Designing a nanobody against TusC

The target is the sulfur relay protein TusC from Methylomonas koyamae.

Target sequence: MKSFLFVMRRPPHSGVGLAESLDALLTAAAFDQRVAVLWLDDGVLQLLAQQQPESLALKDTSAIFTALELYEVTELYLERESLQERGLVPEDLILPVRLVGRREINALIGGFAVAVPD

Starting nanobody, numbered sequentially along the chain: QVKLEESGGGLVQAGRSLRLSCAASEHTDGFIFMGWFRQAPGKERESVAVILIKGGSTSYADSVKGRFTISRDNAKKTLYLQMNSLKPEDTAVYYCAALARDNIDSLSWGQGTQVTVSS

Computed backbone of the complex, before any changes:
Amino acid sequence: MKSFLFVMRRPPHSGVGLAESLDALLTAAAFDQRVAVLWLDDGVLQLLAQQQPESLALKDTSAIFTALELYEVTELYLERESLQERGLVPEDLILPVRLVGRREINALIGGFAVAVPD
Amino acid sequence: QVKLEESGGGLVQAGRSLRLSCAASEHTDGFIFMGWFRQAPGKERESVAVILIKGGSTSYADSVKGRFTISRDNAKKTLYLQMNSLKPEDTAVYYCAALARDNIDSLSWGQGTQVTVSS
């Protein structure tokens, strides 16, 4: 079993799209690999609700969470300072995440055999 | 919005087979994954089988492994669930679901098809 940490640093429509990252992480999880996700820097913006208020009642904001839960990807990490620097709080996010302090990020990344950037 | 419509449900004796179909409004290559879910009366909806479109990897609930097979036909815009050796505990409303690459904020669901397995 190998361990993969998918590191999400880019805003929602810059670089590799979230759909491509989901393809890769779900594939790794489907082959029984340990998969975790870390959001930091502008990557935290990927977890914001992006809908107009009038359409929010019809959106399933849990679609990404459903995919992650389906494959038992439960190690969801986010750098605390990345939220603070952007004026955000965990309640702004569409997913439950475990907050990690910036000083602990290198140790977190080092705990995985492979780190995959977005 | 992708539209999904299930068919093929019905009443069937235990030990027999059914094949469910899910017609999609778009070619299935446009999805990240597609899957079958089910909900029995008084229970929460649970995953049954999922196919990752890129790479074709499949995953099954333990309760159906070896009995159910998920597949797709991109040209026909259809997802299938072959259900063999049916048991009364497979009785549920079966739903097709899909996550489109161009709308990852929202999971699309069909209206469901009833499968009833009599002993």

Every structure, gain, loss and neutral result described here is a computational estimate rather than a measurement.

Is L52V/K54Y/N103M/D105H in the starting nanobody likely to strengthen binding? No, it is predicted to weaken it greatly. In CDR2, L52 originally rests against the target's L26 and Y71, and K54 against its D23. In CDR3, N103 has no stable partner and D105 only grazes the target. The edited design has no reliable placement, so its contacts cannot show which edit is responsible.

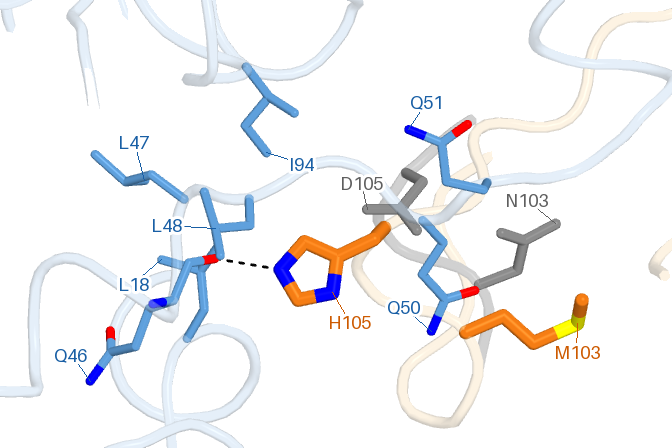
D105H and N103M near target Q46, Q50 and Q51, with old side chains gray, new ones orange and target residues blue. In every panel, a dashed line is a polar contact in that particular model; the text follows the consensus of the predictions, so the two can differ.

Is I32Y an upgrade over the running best, still the starting design? No, it is a large predicted downgrade. I32, in CDR1, lies against the target's helical residues A19 and L22. With tyrosine there, no convincing complex emerges, which suggests that the bulky ring is hard to accommodate beside this helix.

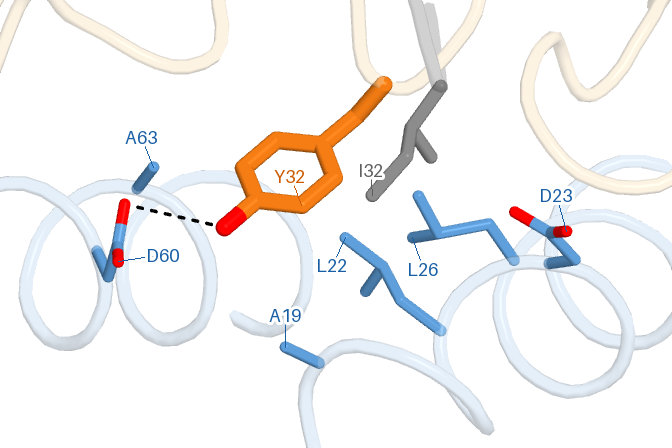
I32Y beside target A19, L22 and D23.

Is I32V/L52N/S57A/L99G harmful or helpful to the complex? Very harmful, as modelled. Binder S57 only brushes target A30, but I32 and L52 supply nonpolar contacts, as does L99 in CDR3 against target A63. Shrinking these three or making them polar plausibly removes hydrophobic packing, though there is no dependable structure to confirm it.

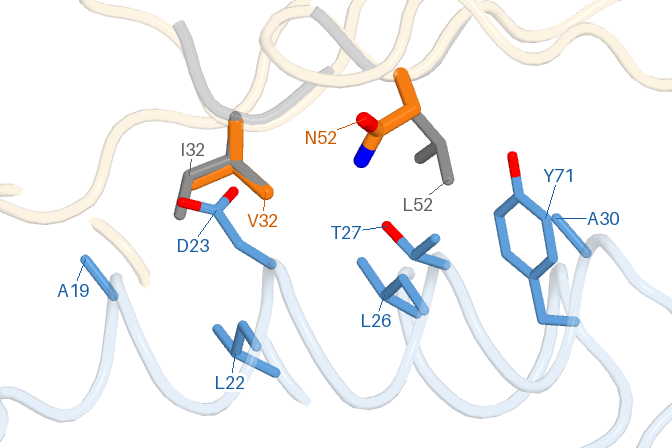
L52N and I32V, overlaid on the earlier pose, near target A19, L22, L26 and Y71.

Can you tell whether I32T/I104V/D105R/L107F damages the interface? Yes, predicted binding suffers badly. In the starting CDR3, I104 meets the target's L18 and A19, while L107 meets its A63 and T66. Threonine at 32 and valine at 104 offer less nonpolar surface, but the new placement is uncertain and no single edit can be blamed.

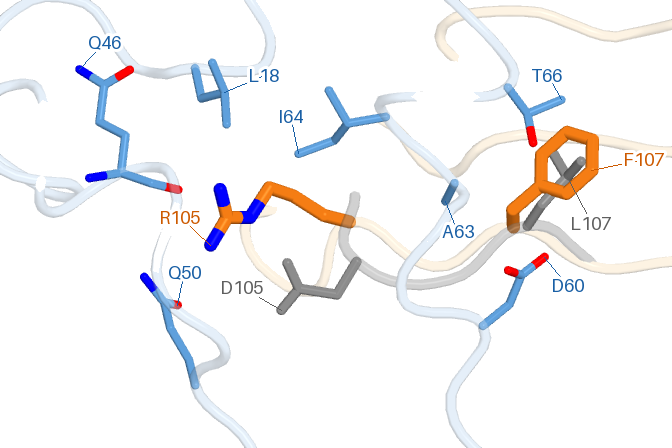
D105R and L107F, overlaid on the earlier pose, near target Q50, A63 and T66.

Is F33Y likely to strengthen binding? No, it is expected to weaken it. This CDR1 ring still touches target A67, and its new hydroxyl allows a hydrogen bond to the backbone of target A63. However, the nanobody shifts, and its framework residue F37 loses contact with target L70. The bond may not repay that disturbance.

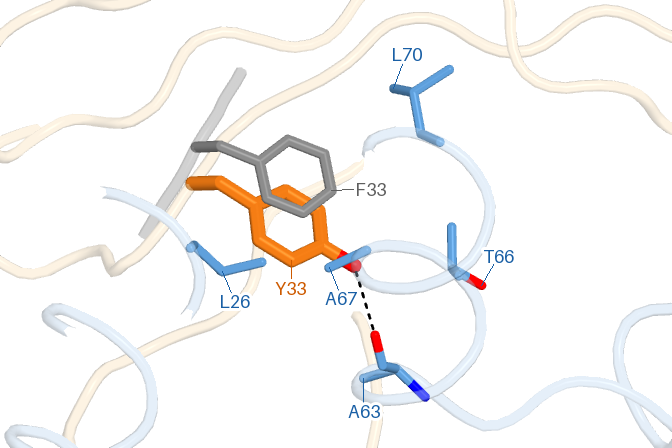
F33Y near target A63, A67 and L70.

Is D105Y an upgrade over the running best? Yes, it is a predicted upgrade. Aspartate only skims the target's Q50, Q51 and A63. Tyrosine hydrogen bonds to the backbone of target Q46 and settles against Q46, Q51, I64 and I94. A ring with a polar tip seems to suit this mixed polar and nonpolar patch. This design becomes the running best.

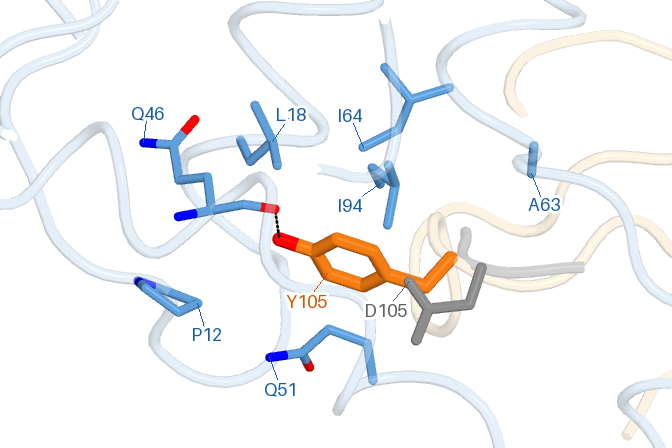
D105Y among target Q46, Q51, I64 and I94.

Is adding I32L/F33L/I104L/L107F harmful or helpful? Helpful, by prediction, and all four edits carry forward. Binder L104 keeps target L18 and A19 and also reaches L22 and I64. L32 trades target A19 for D23 while keeping L22, and F107 retains target A63 and T66. L33 only brushes target A67, where phenylalanine lay against A67 and L70.

Elsewhere, binder L52 gains contact with target T27 and a backbone hydrogen bond to Y71, and binder K54 forms a salt bridge with target E20. Reshaping these side chains while keeping them hydrophobic may seat the whole nanobody better, but the credit belongs to the group.

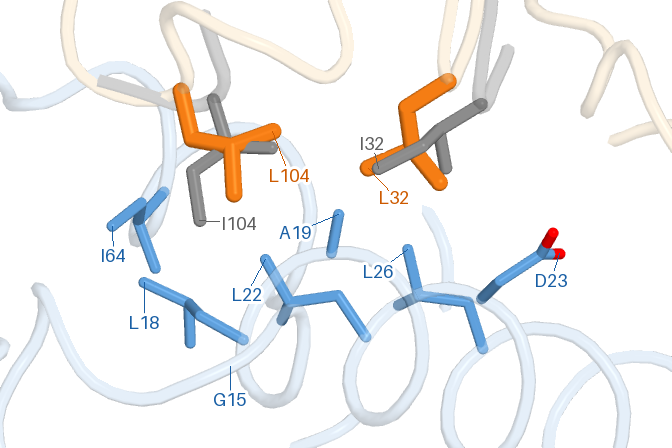
I104L and I32L near target L18, A19, L22, D23 and I64.

Does L33V/R101K/L104A/Y105I damage the interface? Yes, computed binding suffers severely. In the running best, CDR3's R101 forms salt bridges with the target's E20 and D23 and leans on its A19. Lysine keeps the charge but lacks arginine's broad bonding group, alanine removes most of the side chain at 104, and isoleucine lacks Y105's hydroxyl. Any of these could matter, since no trustworthy arrangement emerges to tell them apart.

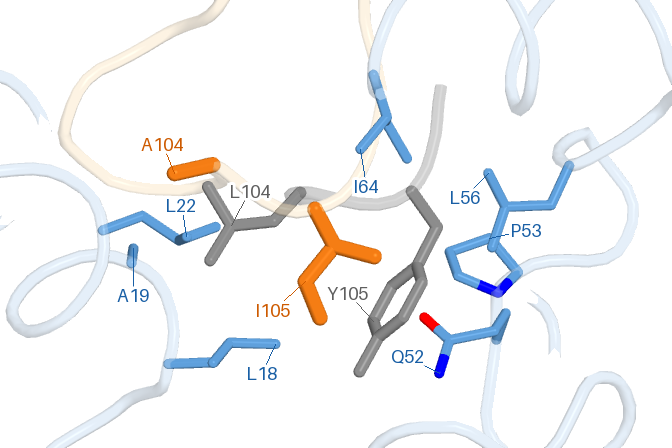
Y105I and L104A near target L18, A19, L22 and I64.

Is K54R/S57A/D102T/Y105D likely to strengthen binding? No, the prediction is about neutral, and the running best stays. R54 keeps the salt bridge to target E20, A57 keeps a backbone hydrogen bond to target Y71, and position 102 remains without a steady partner. D105 gives up tyrosine's contacts and touches target Q50 instead. The contacts do not explain why this costs so little, but tyrosine appears dispensable in this combination.

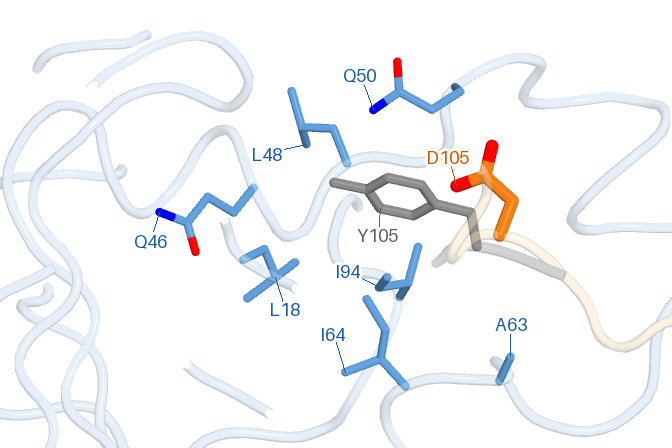
Y105D near target Q46, Q50, I64 and I94.

Is G55S/S57A an upgrade over the running best? Yes, it is a modelled upgrade, and both CDR2 edits are kept. Glycine at 55 has no lasting contact, whereas serine touches and hydrogen bonds to target T27. Position 57 bonds to target Y71 through its backbone, which alanine preserves. The small hydroxyl partner for T27 is a plausible reason for the gain, though neither edit is tested alone.

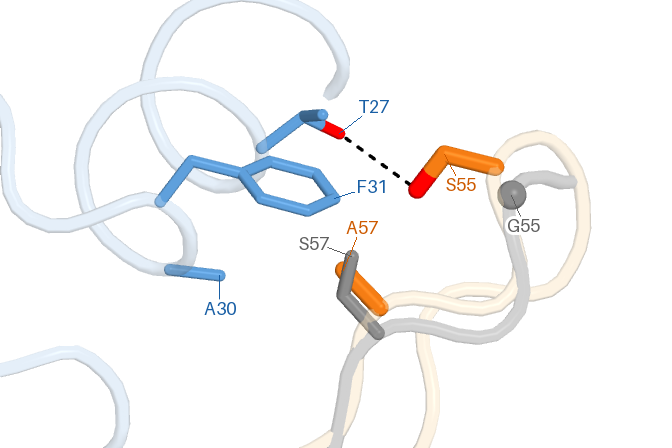
S57A and G55S beside target T27, A30 and F31.

Is D29S/K54R harmful or helpful? Neither, as it is computed to be roughly neutral, and it is not adopted. Position 29 in CDR1 makes no consistent contact before or after. At 54, the salt bridge moves from target E20 to D23, apparently exchanging one acidic partner for a comparable one.

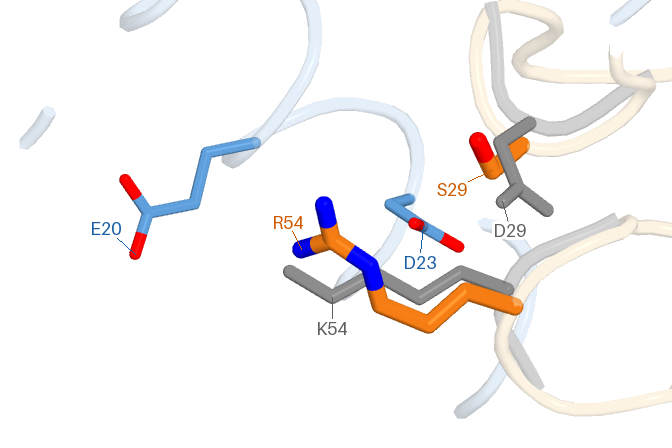
K54R and D29S with target E20 and D23.

Can you tell whether L32Y damages the interface? Yes, binding is predicted to suffer. Tyrosine keeps leucine's contacts with target L22 and D23, adds A19, and hydrogen bonds to the backbone of A19 and D23. Yet binder R101 loses its contact with A19 and its salt bridge to D23, and binder L52 loses target T27. As with I32Y, the ring may be too large, here gaining contacts at its neighbors' expense.

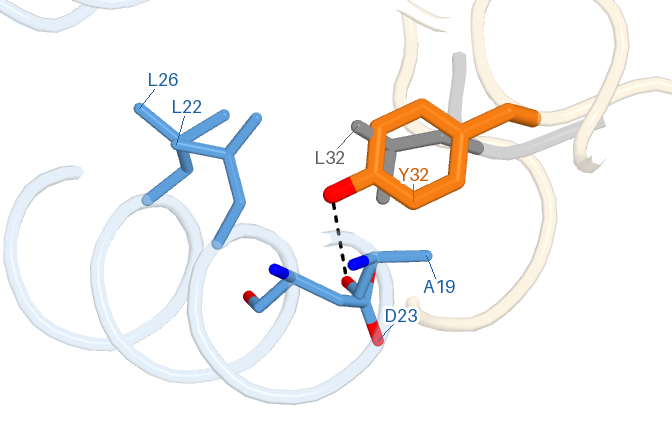
L32Y beside target A19, L22, D23 and L26.

Is K54R alone likely to strengthen binding? No, it is expected to be neutral, so lysine stays. Arginine preserves the salt bridge with target E20, though it no longer rests against D23. Either positive side chain seems adequate beside this acidic pair.

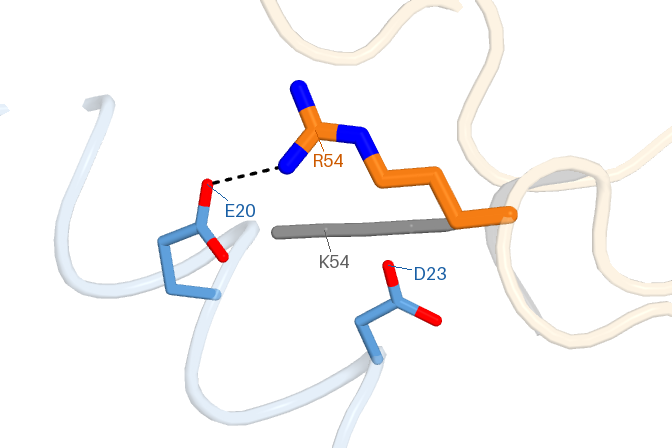
K54R with target E20 and D23.

Is L32N/A57L/R101Y/Y105S an upgrade over the running best? No, it is a steep predicted downgrade. N32 and S105 make only glancing contacts. Y101 touches target A19 and hydrogen bonds to D23, but cannot form arginine's salt bridges. L57 reaches target A30 and F31 but loses the backbone bond to Y71. Nearby, binder L52 and K54 lose packing, and S55 loses its bond to target T27. The damage probably reflects several losses together.

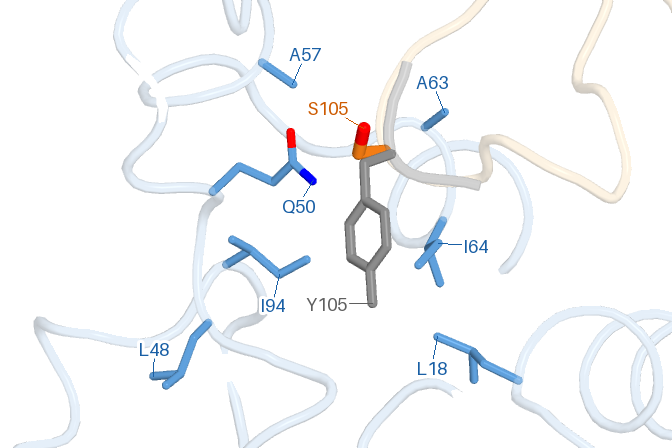
Y105S near target Q50, A63, I64 and I94.

Is L32I/L52M/Y105V/F107L harmful or helpful? Very harmful, according to the prediction. I32 and L107 resume their starting contacts. M52 keeps target L26 and Y71 and adds D23, but loses T27 and the backbone bond to Y71. V105 exchanges tyrosine's broad contacts for a bond between its backbone and that of target A63, and binder R101 slips off target A19. Hydrophobic character alone seems insufficient without a matching shape.

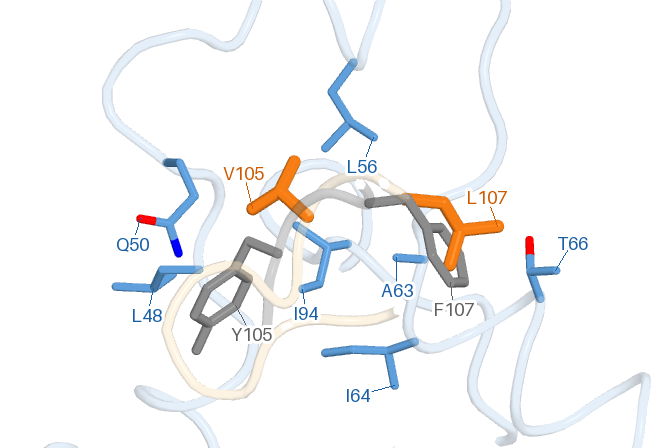
Y105V and F107L near target A63, I64, T66 and I94.

Does L52M/K54N/S55R/T58M damage the interface? Yes, modelled binding suffers. M52 again loses target T27 and the bond to Y71. Uncharged N54 replaces the salt bridge to target E20 with a hydrogen bond to D23, and R55 touches T27 without serine's hydrogen bond. Position 58 stays peripheral. Binder A57 gains target T27, while binder L99 loses target A63. The lost CDR2 bonds together may account for the decline.

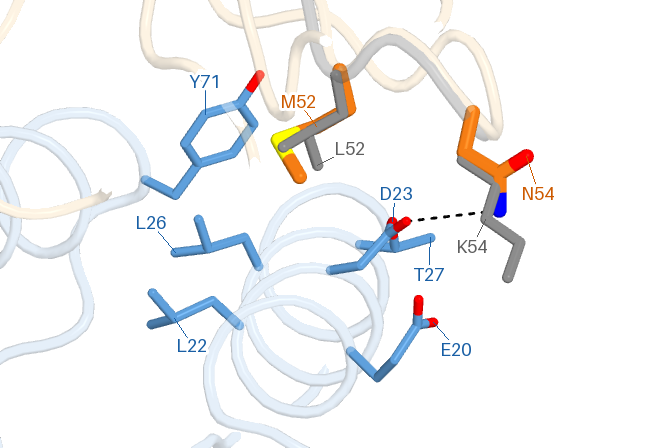
L52M and K54N near target E20, D23, L26, T27 and Y71.

The best design overall carries I32L/F33L/G55S/S57A/I104L/D105Y/L107F. It is predicted to bind far better than the start, with a confidently modelled interface.

Final sequence: QVKLEESGGGLVQAGRSLRLSCAASEHTDGFLLMGWFRQAPGKERESVAVILIKSGATSYADSVKGRFTISRDNAKKTLYLQMNSLKPEDTAVYYCAALARDNLYSFSWGQGTQVTVSS

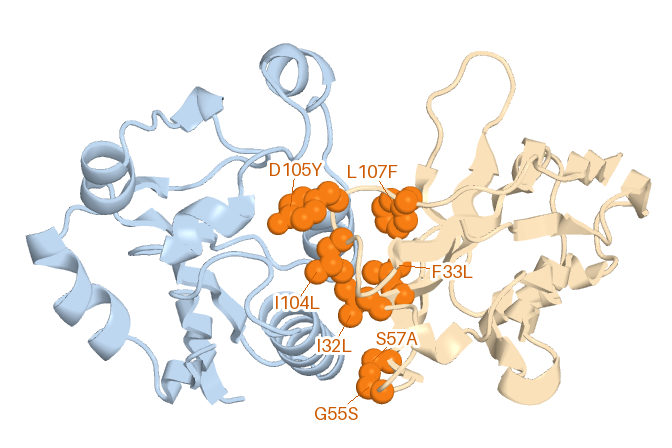
The whole final complex, with the target pale blue, the binder pale orange and side chains that differ from the start as orange spheres.

Against the target's helices, the predictions favor well-fitted hydrophobic side chains: binder L32 on target L22, L104 on L18, A19 and I64, L99 on A63, and F107 on A63 and T66. In CDR2, V50 covers target L70 and Y71, and L52 spans target L26, T27 and Y71.

Around this packing, they favor positive charge facing target E20 and D23, with arginine at binder position 101 and lysine or arginine at 54. Small CDR2 residues supply hydrogen bonds, from S55 to target T27, the A57 backbone to target Y71, and S59 to the backbone of target L70. Tyrosine at 105 is a predicted gain on its own, reaching target Q46, I64 and I94, although one combination tolerates aspartate.

The predictions argue against tyrosine at binder positions 32 and 33, even when it adds hydrogen bonds. They also disfavor designs that replace L52 or R101 or shrink residue 104, though that evidence comes only from combined edits.